# Side-chain swaps in a minibinder against a Mycobacteriales esterase

The covered surface of this Mycobacteriales esterase consists of a strand near its N-terminus and the helices on either side. The starting 93-residue minibinder pairs one of its own strands with the target's and rests loops against the helices.

Target: MGADIPFQLIRPPGAPPNAPTVYLLNGAGGGEDGSGWLEETDALHFYADKRVNVLIPQRGSGTLYTDWIADDPQVGRPMWQTFLTKELPPVIDAALNTNGRNAIVGLSMSATSVLDLATAAPGLYRSVTSISGCAQTSTPVGQAAVRGIVYSSGADPDNMWGPAGSPLWAQHDPLVNAEKLRGTALYLSSGDGRAGKYDNEQSAPPGAPPVENRIVVGGAIEAGARFCTEAMAERLAALSIPATIHLPATGTHSWRYFQDELHRSWPTIDAGLHAGR

Starting binder: DDDIDIDDRDDDFLRVRLRLRFDRDDDDDRLFVVRRFVYLSGGRLYTAENIRLERDPDGSFTLTADLRLDRRDDDDDDPDVFLLELTVRARRD

Here is the predicted structure of the unmutated complex.
Amino acid sequence: MGADIPFQLIRPPGAPPNAPTVYLLNGAGGGEDGSGWLEETDALHFYADKRVNVLIPQRGSGTLYTDWIADDPQVGRPMWQTFLTKELPPVIDAALNTNGRNAIVGLSMSATSVLDLATAAPGLYRSVTSISGCAQTSTPVGQAAVRGIVYSSGADPDNMWGPAGSPLWAQHDPLVNAEKLRGTALYLSSGDGRAGKYDNEQSAPPGAPPVENRIVVGGAIEAGARFCTEAMAERLAALSIPATIHLPATGTHSWRYFQDELHRSWPTIDAGLHAGR
Amino acid sequence: DDDIDIDDRDDDFLRVRLRLRFDRDDDDDRLFVVRRFVYLSGGRLYTAENIRLERDPDGSFTLTADLRLDRRDDDDDDPDVFLLELTVRARRD
């Protein structure tokens, strides 16, 4: 995609050589709006004692972190899948003297992306964590979810994977391609959209809309993610692919819940990075 | 660890040296540019000045930076950690 891609890198100074890497993707804003894992969560302190390299790519707002087939006035022609799966890992592995073992984590927009990337590059990721996203792209629900994200960013999803019905939508669909996730340590989660413990005035970030508005909008988004996550859990079970699935009774689409799921995902990530020593 | 060296001159100023290795077969020597460097240690947050990334004779890169104390809190037992903001050039083709 011919661009300079900013990254945030967390590296503990006591980490041994040959440490593995966790790729931690931001949501629909790509970190470009000042809102991302480091700004909204305790990720820096959380990973500080985990003996891993953590890379947080910046940019990619509305791109789904995929390769686009045509120029778009809003996003250009991004090649995020090629960049993340082919160009970046060898460079990072050499620069940081890693052991070549990778995990990838996503939320919201990138929760779909990380599953898609893993199915496109089998063997690249030992663990995939997908928080509050839709793991389908070619079904009516997947079309609504993915097209909605891309439209809300001002871009045209036809420039991404073609019109609805184009074969690229199914080729990028994690539900369709779930067999390719076999052998990967999987963590998937979604709240159900009802107000939970962080949906109150005391938890509001500065300048946030009234809590009632956040509950309605964030609840609707999370309910959609919940439907998709349940469908993916059923698909993985039907294929006898092991996965850790966390479906709490409440929760809306917000960073405080994503932080809880980041923490809960670590045992799955750790197991994937250290399996088969 | 010979990849990381921190020279503690006083409480408010540190010098860090961090080695980044690259494959010598890369055609593009400018794959990394470091824009920001933060070090958290013992409740102290340091921000970097005079960030330099220099190519070593063996093809690896050495990052050096002067760290200035930016913020302090009371919890001295926090784990040490580096936070770097860097840029990687994505290939056009």
């Amino acid at each position: 995609m011919g661009a300079d891609i900013p990254f945030q890198l967390i590296r503990p100074p006591g980490a041994p050589p040959n440490a593995p890497t966790v790729y931690l993707l931001n949501g629909a804003g790509g970190g470009e709006d000042g809102s991302g894992w480091l700004e909204e969560t305790d990720a820096l302190h959380f990973y500080a004692d985990k003996r891993v390299n953590v890379l947080i790519p910046q940019r990619g707002s509305g791109t789904l972190y995929t390769d686009w087939i045509a120029d778009d006035p809003q996003v250009g022609r991004p090649m995020w899948q090629t960049f993340l799966t082919k160009e970046l890992p060898p460079v990072i592995d050499a620069a940081l003297n890693t052991n070549g073992r990778n995990a990838i984590v996503g939320l919201s927009m990138s929760a779909t992306s990380v599953l898609d990337l893993a199915t496109a590059a089998p063997g690249l990721y030992r663990s995939v964590t997908s928080i509050s996203g839709c793991a389908q792209t070619s079904t009516p629900v997947g079309q609504a979810a993915v097209r909605g994200i891309v439209y809300s960013s001002g871009a045209d999803p036809d420039n991404m994977w073609g019109p609805a019905g184009s074969p690229l939508w199914a080729q990028h669909d994690p539900l369709v391609n779930a067999e390719k996730l076999r052998g990967t340590a999987l963590y998937l989660s979604s709240g159900d959209g009802r107000a939970g413990k962080y949906d109150n005035e005391q938890s509001a970030p500065p300048g946030a809309p009234p809590v009632e508005n956040r509950i309605v909008v964030g609840g609707a988004i999370e309910a959609g993610a919940r439907f998709c996550t349940e469908a993916m859990a059923e698909r993985l079970a039907a294929l006898s692919i092991p996965a850790t699935i966390h479906l709490p009774a409440t929760g809306t689409h917000s960073w405080r819940y994503f932080q809880d799921e980041l923490h809960r995902s670590w045992p799955t990530i750790d197991a994937g990075l250290h399996a088969g020593r | 660890d010979d990849d990381i060296d921190i020279d503690d001159r006083d409480d408010d100023f540190l010098r860090v040296r961090l080695r980044l290795r690259f494959d010598r077969d890369d055609d593009d020597d400018r794959l990394f540019v470091v824009r920001r460097f933060v070090y958290l240690s013992g409740g102290r947050l340091y921000t970097a000045e005079n960030i330099r990334l220099e190519r070593d004779p063996d093809g690896s890169f050495t990052l050096t930076a002067d760290l200035r104390l930016d913020r302090r809190d009371d919890d001295d037992d926090d784990p040490d950690v580096f936070l770097l903001e860097l840029t990687v050039r994505a290939r056009r083709d």

All structures and outcomes are computed, and none has been checked by experiment. Every swap is in the binder, and each mutant is compared with the baseline, the best design up to that point.

## 1. Position 92

The swap is R to P at position 92, in the binder's tail, where arginine only grazes target M1 and G2. Predicted affinity is essentially unchanged, and the baseline stays. The mutant cannot be placed reliably, but this peripheral arginine probably contributes little.

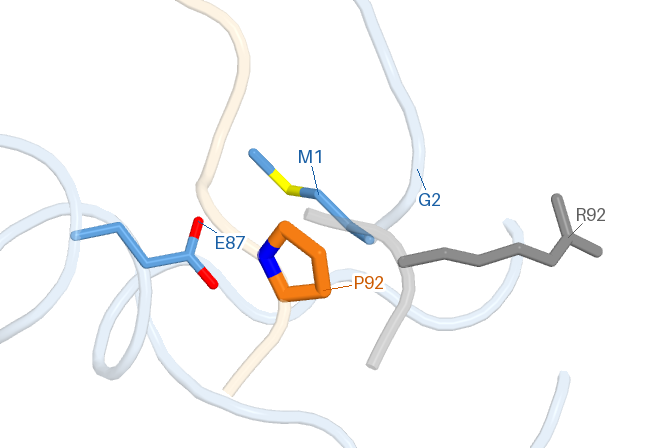
R to P at position 92, overlaid on the earlier pose near target M1, G2 and E87, with the old side chain gray, the new orange and the target blue. Each close-up shows one of several predicted models, with close polar atoms joined by dashes; the description keeps to bonds found in a majority of the models.

## 2. Positions 85, 87 and 89

This mutant combines E to A at position 85, T to V at 87 and R to H at 89. Binder E85 lies against target Q8, while T87 touches target D4 and R89 forms a salt bridge with it.

Predicted affinity falls, so the baseline stands. The new pose is uncertain, but histidine, shorter and usually neutral, may be a poor partner for D4.

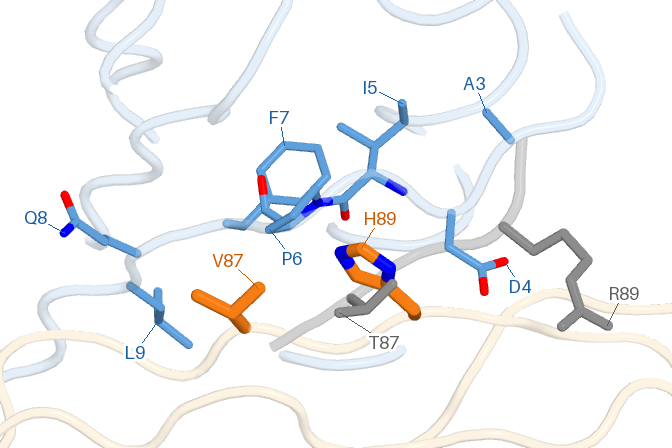
T to V at position 87 and R to H at 89, overlaid on the earlier pose beside target A3 through L9.

## 3. Positions 1, 20 and 21

The swaps are D to N at position 1, L to R at 20 and R to T at 21. Binder D1 brushes target A15, L20 brushes target R11, A95 and L96, and R21 shares a backbone hydrogen bond with A95.

The mutant is a poorer predicted binder and is dropped. Its contacts are unresolved, though an arginine at 20 could be unwelcome beside the target's nonpolar residues and positive R11.

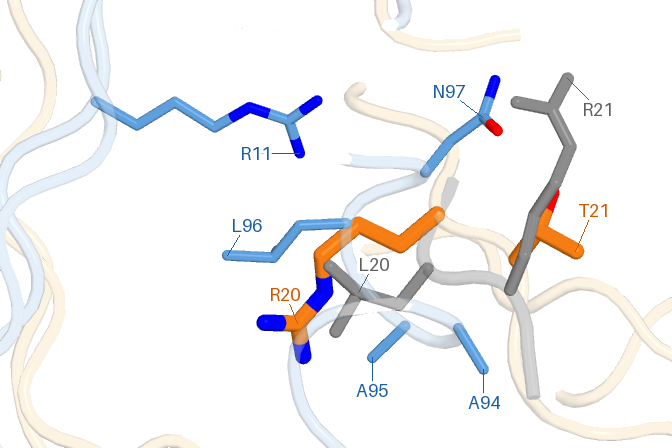
L to R at position 20 and R to T at 21, near target R11 and A94 through N97.

## 4. Position 88

V to A at position 88 alters a strand residue that hydrogen-bonds to the target I5 backbone and packs against target F7. By the model, binding becomes less likely, and the baseline is kept. No dependable pose emerges; alanine may leave space unfilled beside F7.

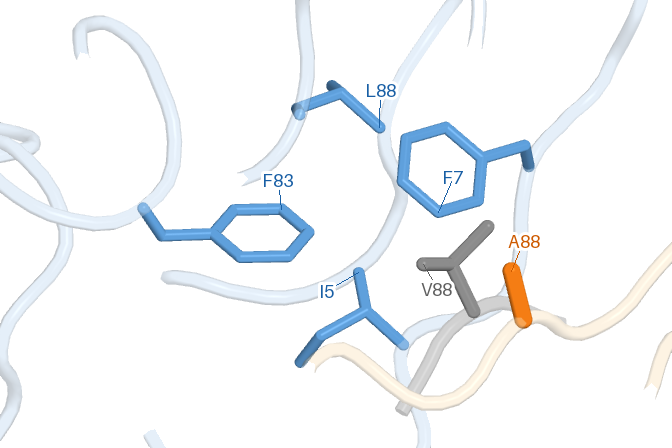
V to A at position 88, with target I5, F7, F83 and L88.

## 5. Positions 82, 83 and 91

Here F to W at position 82 joins L to F at 83 and R to L at 91. Binder F82 pairs with the target R11 backbone and rests on P13, and binder L83 touches target L38. Binder R91 hydrogen-bonds to target M1, G2 and E87.

Predicted affinity drops, and the swaps are discarded. Larger rings might crowd the paired strands, but without a trustworthy pose the cause stays open.

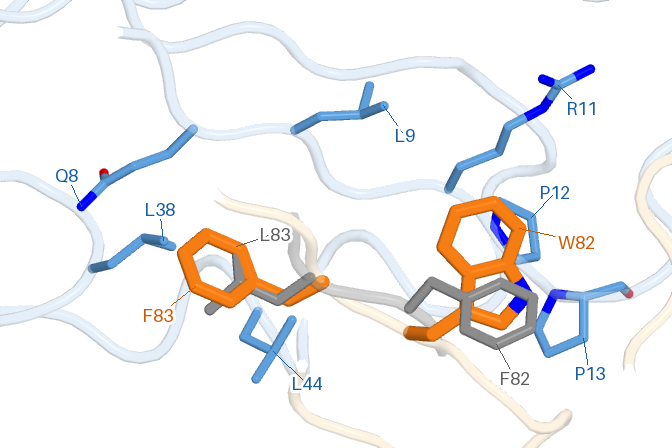
F to W at position 82 and L to F at 83, near target R11, P13, L38 and L44.

## 6. Positions 21 and 23

R to P at position 21 accompanies D to E at 23. Binder R21 makes the backbone bond to target A95, and D23 skims target A94.

The model rates this mutant less likely to bind, leaving the baseline in place. Its pose is unsettled. Proline lacks an amide hydrogen and restricts the backbone, which could disturb this loop.

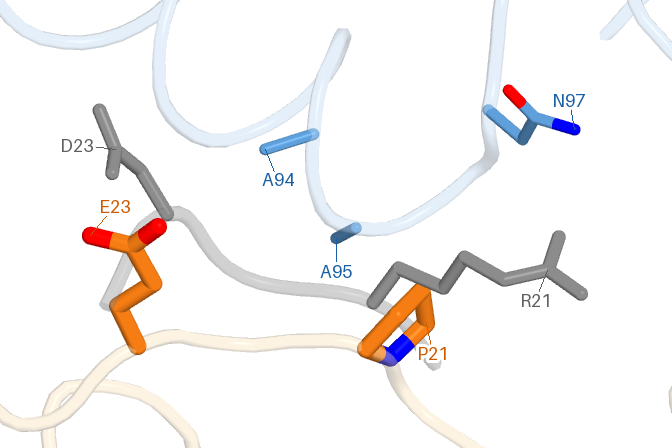
R to P at position 21 and D to E at 23, beside target A94, A95 and N97.

## 7. Positions 32, 84 and 89

The swaps are F to M at position 32, L to F at 84 and R to F at 89. Binder F32 covers target V91 and A95, L84 pairs with and packs against target L9, and R89 bridges to target D4.

The result, a poorer predicted binder, is set aside. No clear pose explains it, although phenylalanine at 89 cannot supply the salt bridge.

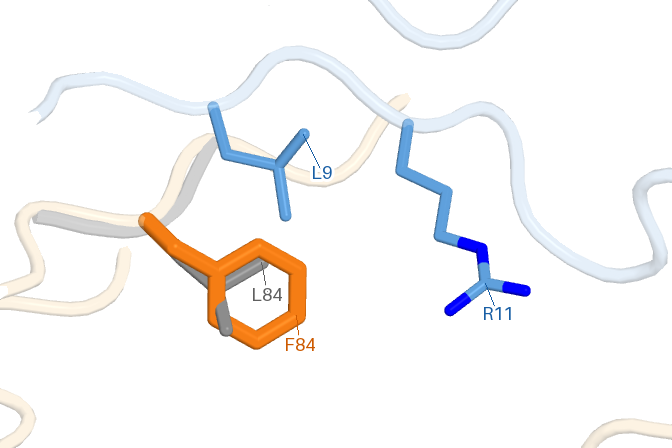
L to F at position 84, beside target L9 and R11.

## 8. Positions 20, 79 and 85

This mutant carries L to F at position 20, P to A at 79 and E to D at 85. Binder L20 has only glancing contact with target R11, A95 and L96. Binder P79 sits on target A48 and D49, and E85 on target Q8.

Predicted affinity rises, and the mutant becomes the baseline. Binder F20 now packs against target L96, A79 keeps proline's partners, and D85 just grazes target F7. Binder L83 also reaches target L44. Fuller nonpolar packing is a plausible cause, though no swap is isolated.

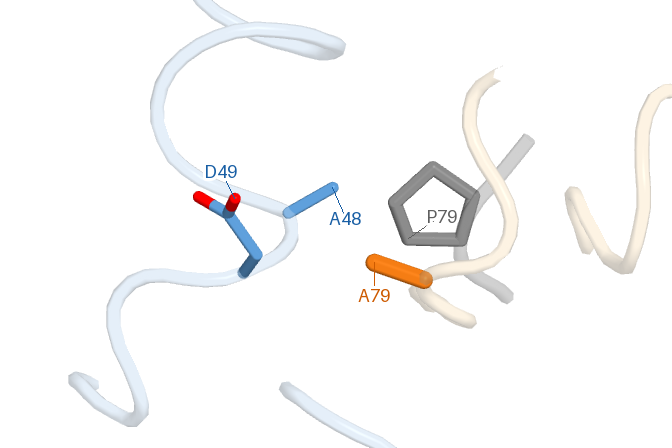
P to A at position 79, against target A48 and D49.

## 9. Position 29

D to V at position 29 changes a loop residue with no consistent target contact. Predicted affinity rises sharply, and the swap is carried forward.

Binder V29 settles against target V91, a nonpolar helix residue that probably suits valine better than a carboxylate, which is costly to bury. Binder I6, F20 and L31 also gain contacts with target P13, A95 and D4, respectively.

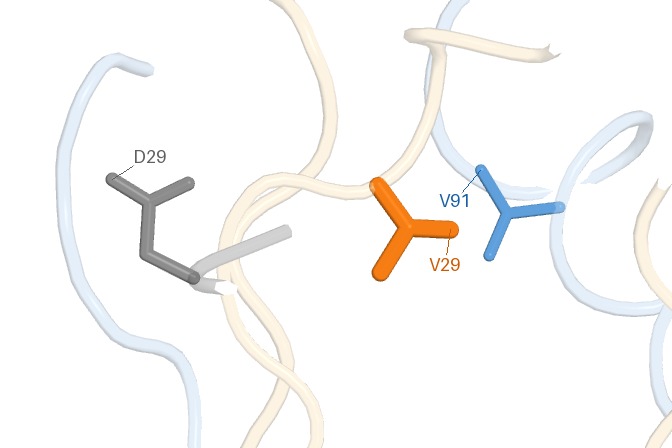
D to V at position 29 beside target V91, with the old binder overlaid on the new pose.

## 10. Positions 39 and 82

Y to R at position 39 is paired with F to V at 82. Binder Y39 lightly touches target P13, while F82 packs against target R11 and P13 and bonds to the R11 backbone.

This mutant is far less likely to bind, by the model, and is not kept. It has no reliable pose. Phenylalanine may fit here better than either valine or tryptophan, but neither was tried alone.

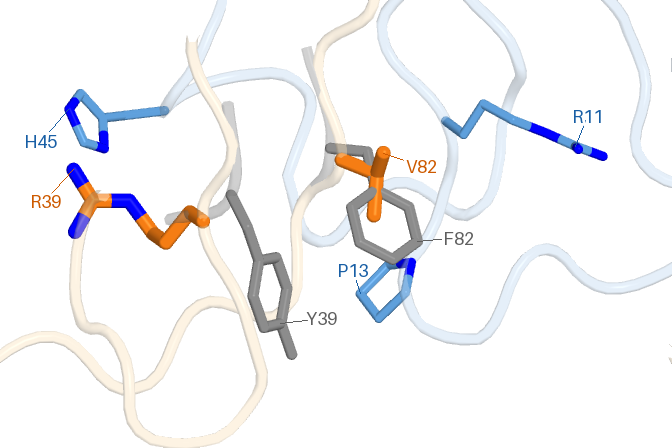
Y to R at position 39 and F to V at 82, near target R11, P13 and H45.

## 11. Positions 88 and 90

V to A at position 88 returns, alongside A to V at 90. Binder V88 contacts target I5 and F7, while A90 now scarcely reaches target E87 and V91.

The mutant is a better predicted binder and becomes the baseline. Binder A88 keeps the I5 backbone bond but loses F7, while V90 nestles among target F83, E87, L88 and V91. Since A88 alone lowered predicted affinity in an earlier background, V90 probably drives the gain, perhaps using room that A88 frees.

Elsewhere, binder D80 gains a backbone bond to target A48 and a salt bridge to target R51. Binder D78 approaches the like-charged target D49, and binder I6, L31 and V81 lose some packing.

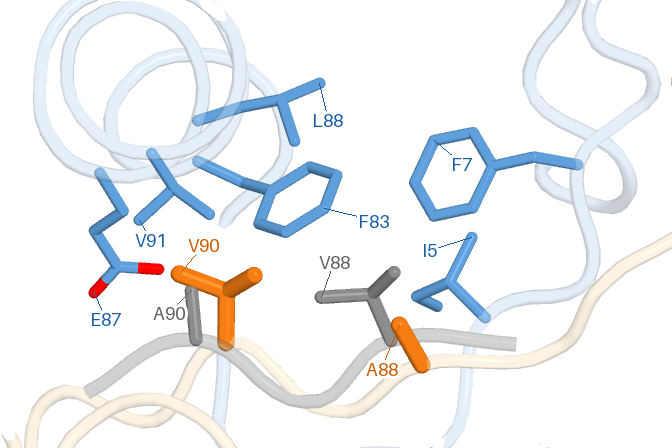
V to A at position 88 and A to V at 90, among target I5, F7, F83, E87, L88 and V91.

## 12. Positions 21 and 90

The swaps are R to D at position 21 and V to A at 90. Binder R21 bonds to the target A95 backbone and touches N97; V90 occupies the hollow by target F83 and L88.

Predicted affinity falls steeply, so the baseline holds. Binder D21 retains the backbone bond, but A90 only brushes target M1 and E87. Binder D80 loses its bonds to target A48 and R51, while L84 gains packing on target L9. The emptied hollow is a likely cause, though D21 may contribute.

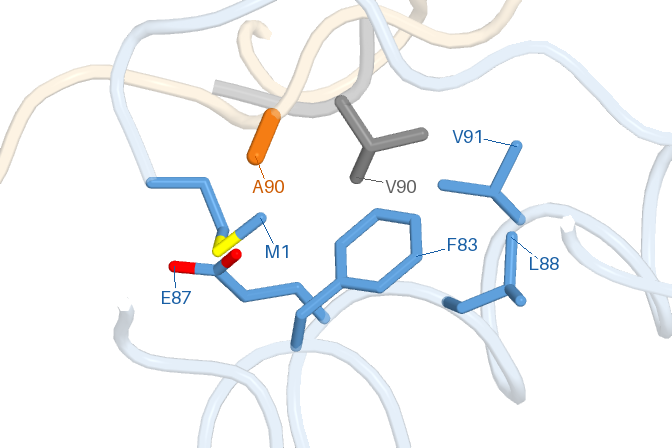
V to A at position 90, near target M1, F83, E87, L88 and V91.

## 13. Positions 18, 78 and 80

L to Q at position 18 comes with D to P at 78 and D to A at 80. Binder L18 grazes target R11, D78 lies near target D49, and D80 engages target P13, A48 and R51.

This much poorer predicted binder is rejected. Its pose is unresolved, but losing the R51 salt bridge may outweigh any relief of repulsion from D49.

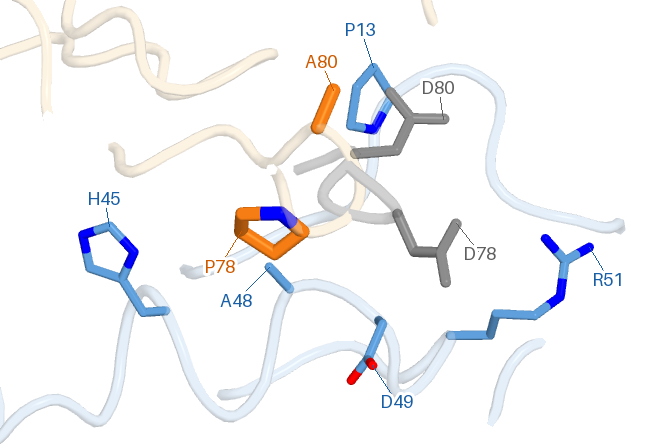
D to P at position 78 and D to A at 80, near target P13, H45, A48, D49 and R51.

## 14. Position 22

F to P at position 22 replaces a ring lying across target V91 and A95. Modelled binding becomes far less likely, and the baseline remains. No pose is credible; proline probably both removes nonpolar cover and distorts the loop.

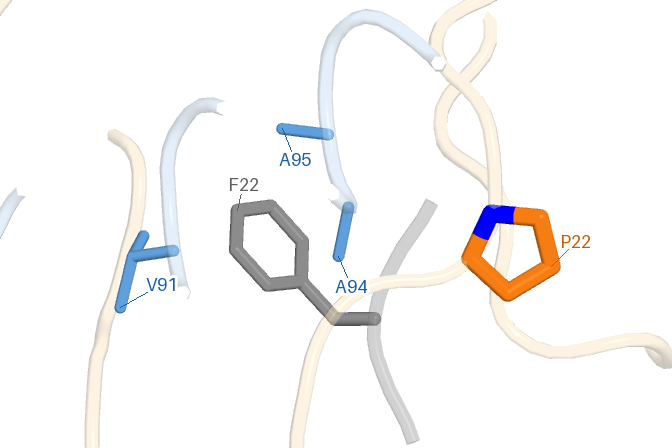
F to P at position 22, beside target V91, A94 and A95.

## 15. The resulting design

Mutant 11 is the best overall, a far better predicted binder than the start, with a confidently modelled interface. It carries F20, V29, A79, D85, A88 and V90.

Final binder: DDDIDIDDRDDDFLRVRLRFRFDRDDDDVRLFVVRRFVYLSGGRLYTAENIRLERDPDGSFTLTADLRLDRRDDDDDDADVFLLDLTARVRRD

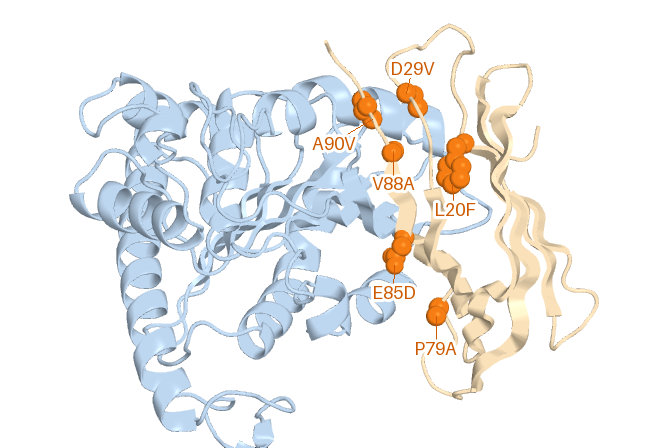
The final complex, with the target pale blue, the binder pale orange and side chains that differ from the start as orange spheres.

The predictions favor a binder strand whose positions 82, 84, 86 and 88 pair with the backbone of target R11, L9, F7 and I5. They also favor nonpolar cover for the target helix bearing V91, A95 and L96, supplied by binder F20, F22 and V29, with the last two supported by single swaps. Valine at binder position 90 appears to suit the hollow by target F83 and L88.

At the edges, the favored design pairs binder R89 with target D4 and binder D80 with target R51, and keeps F82 against target P13, although these positions were changed only in combinations. The predictions argue against aspartate at binder position 29, proline at 22, and alanine at both 88 and 90 together.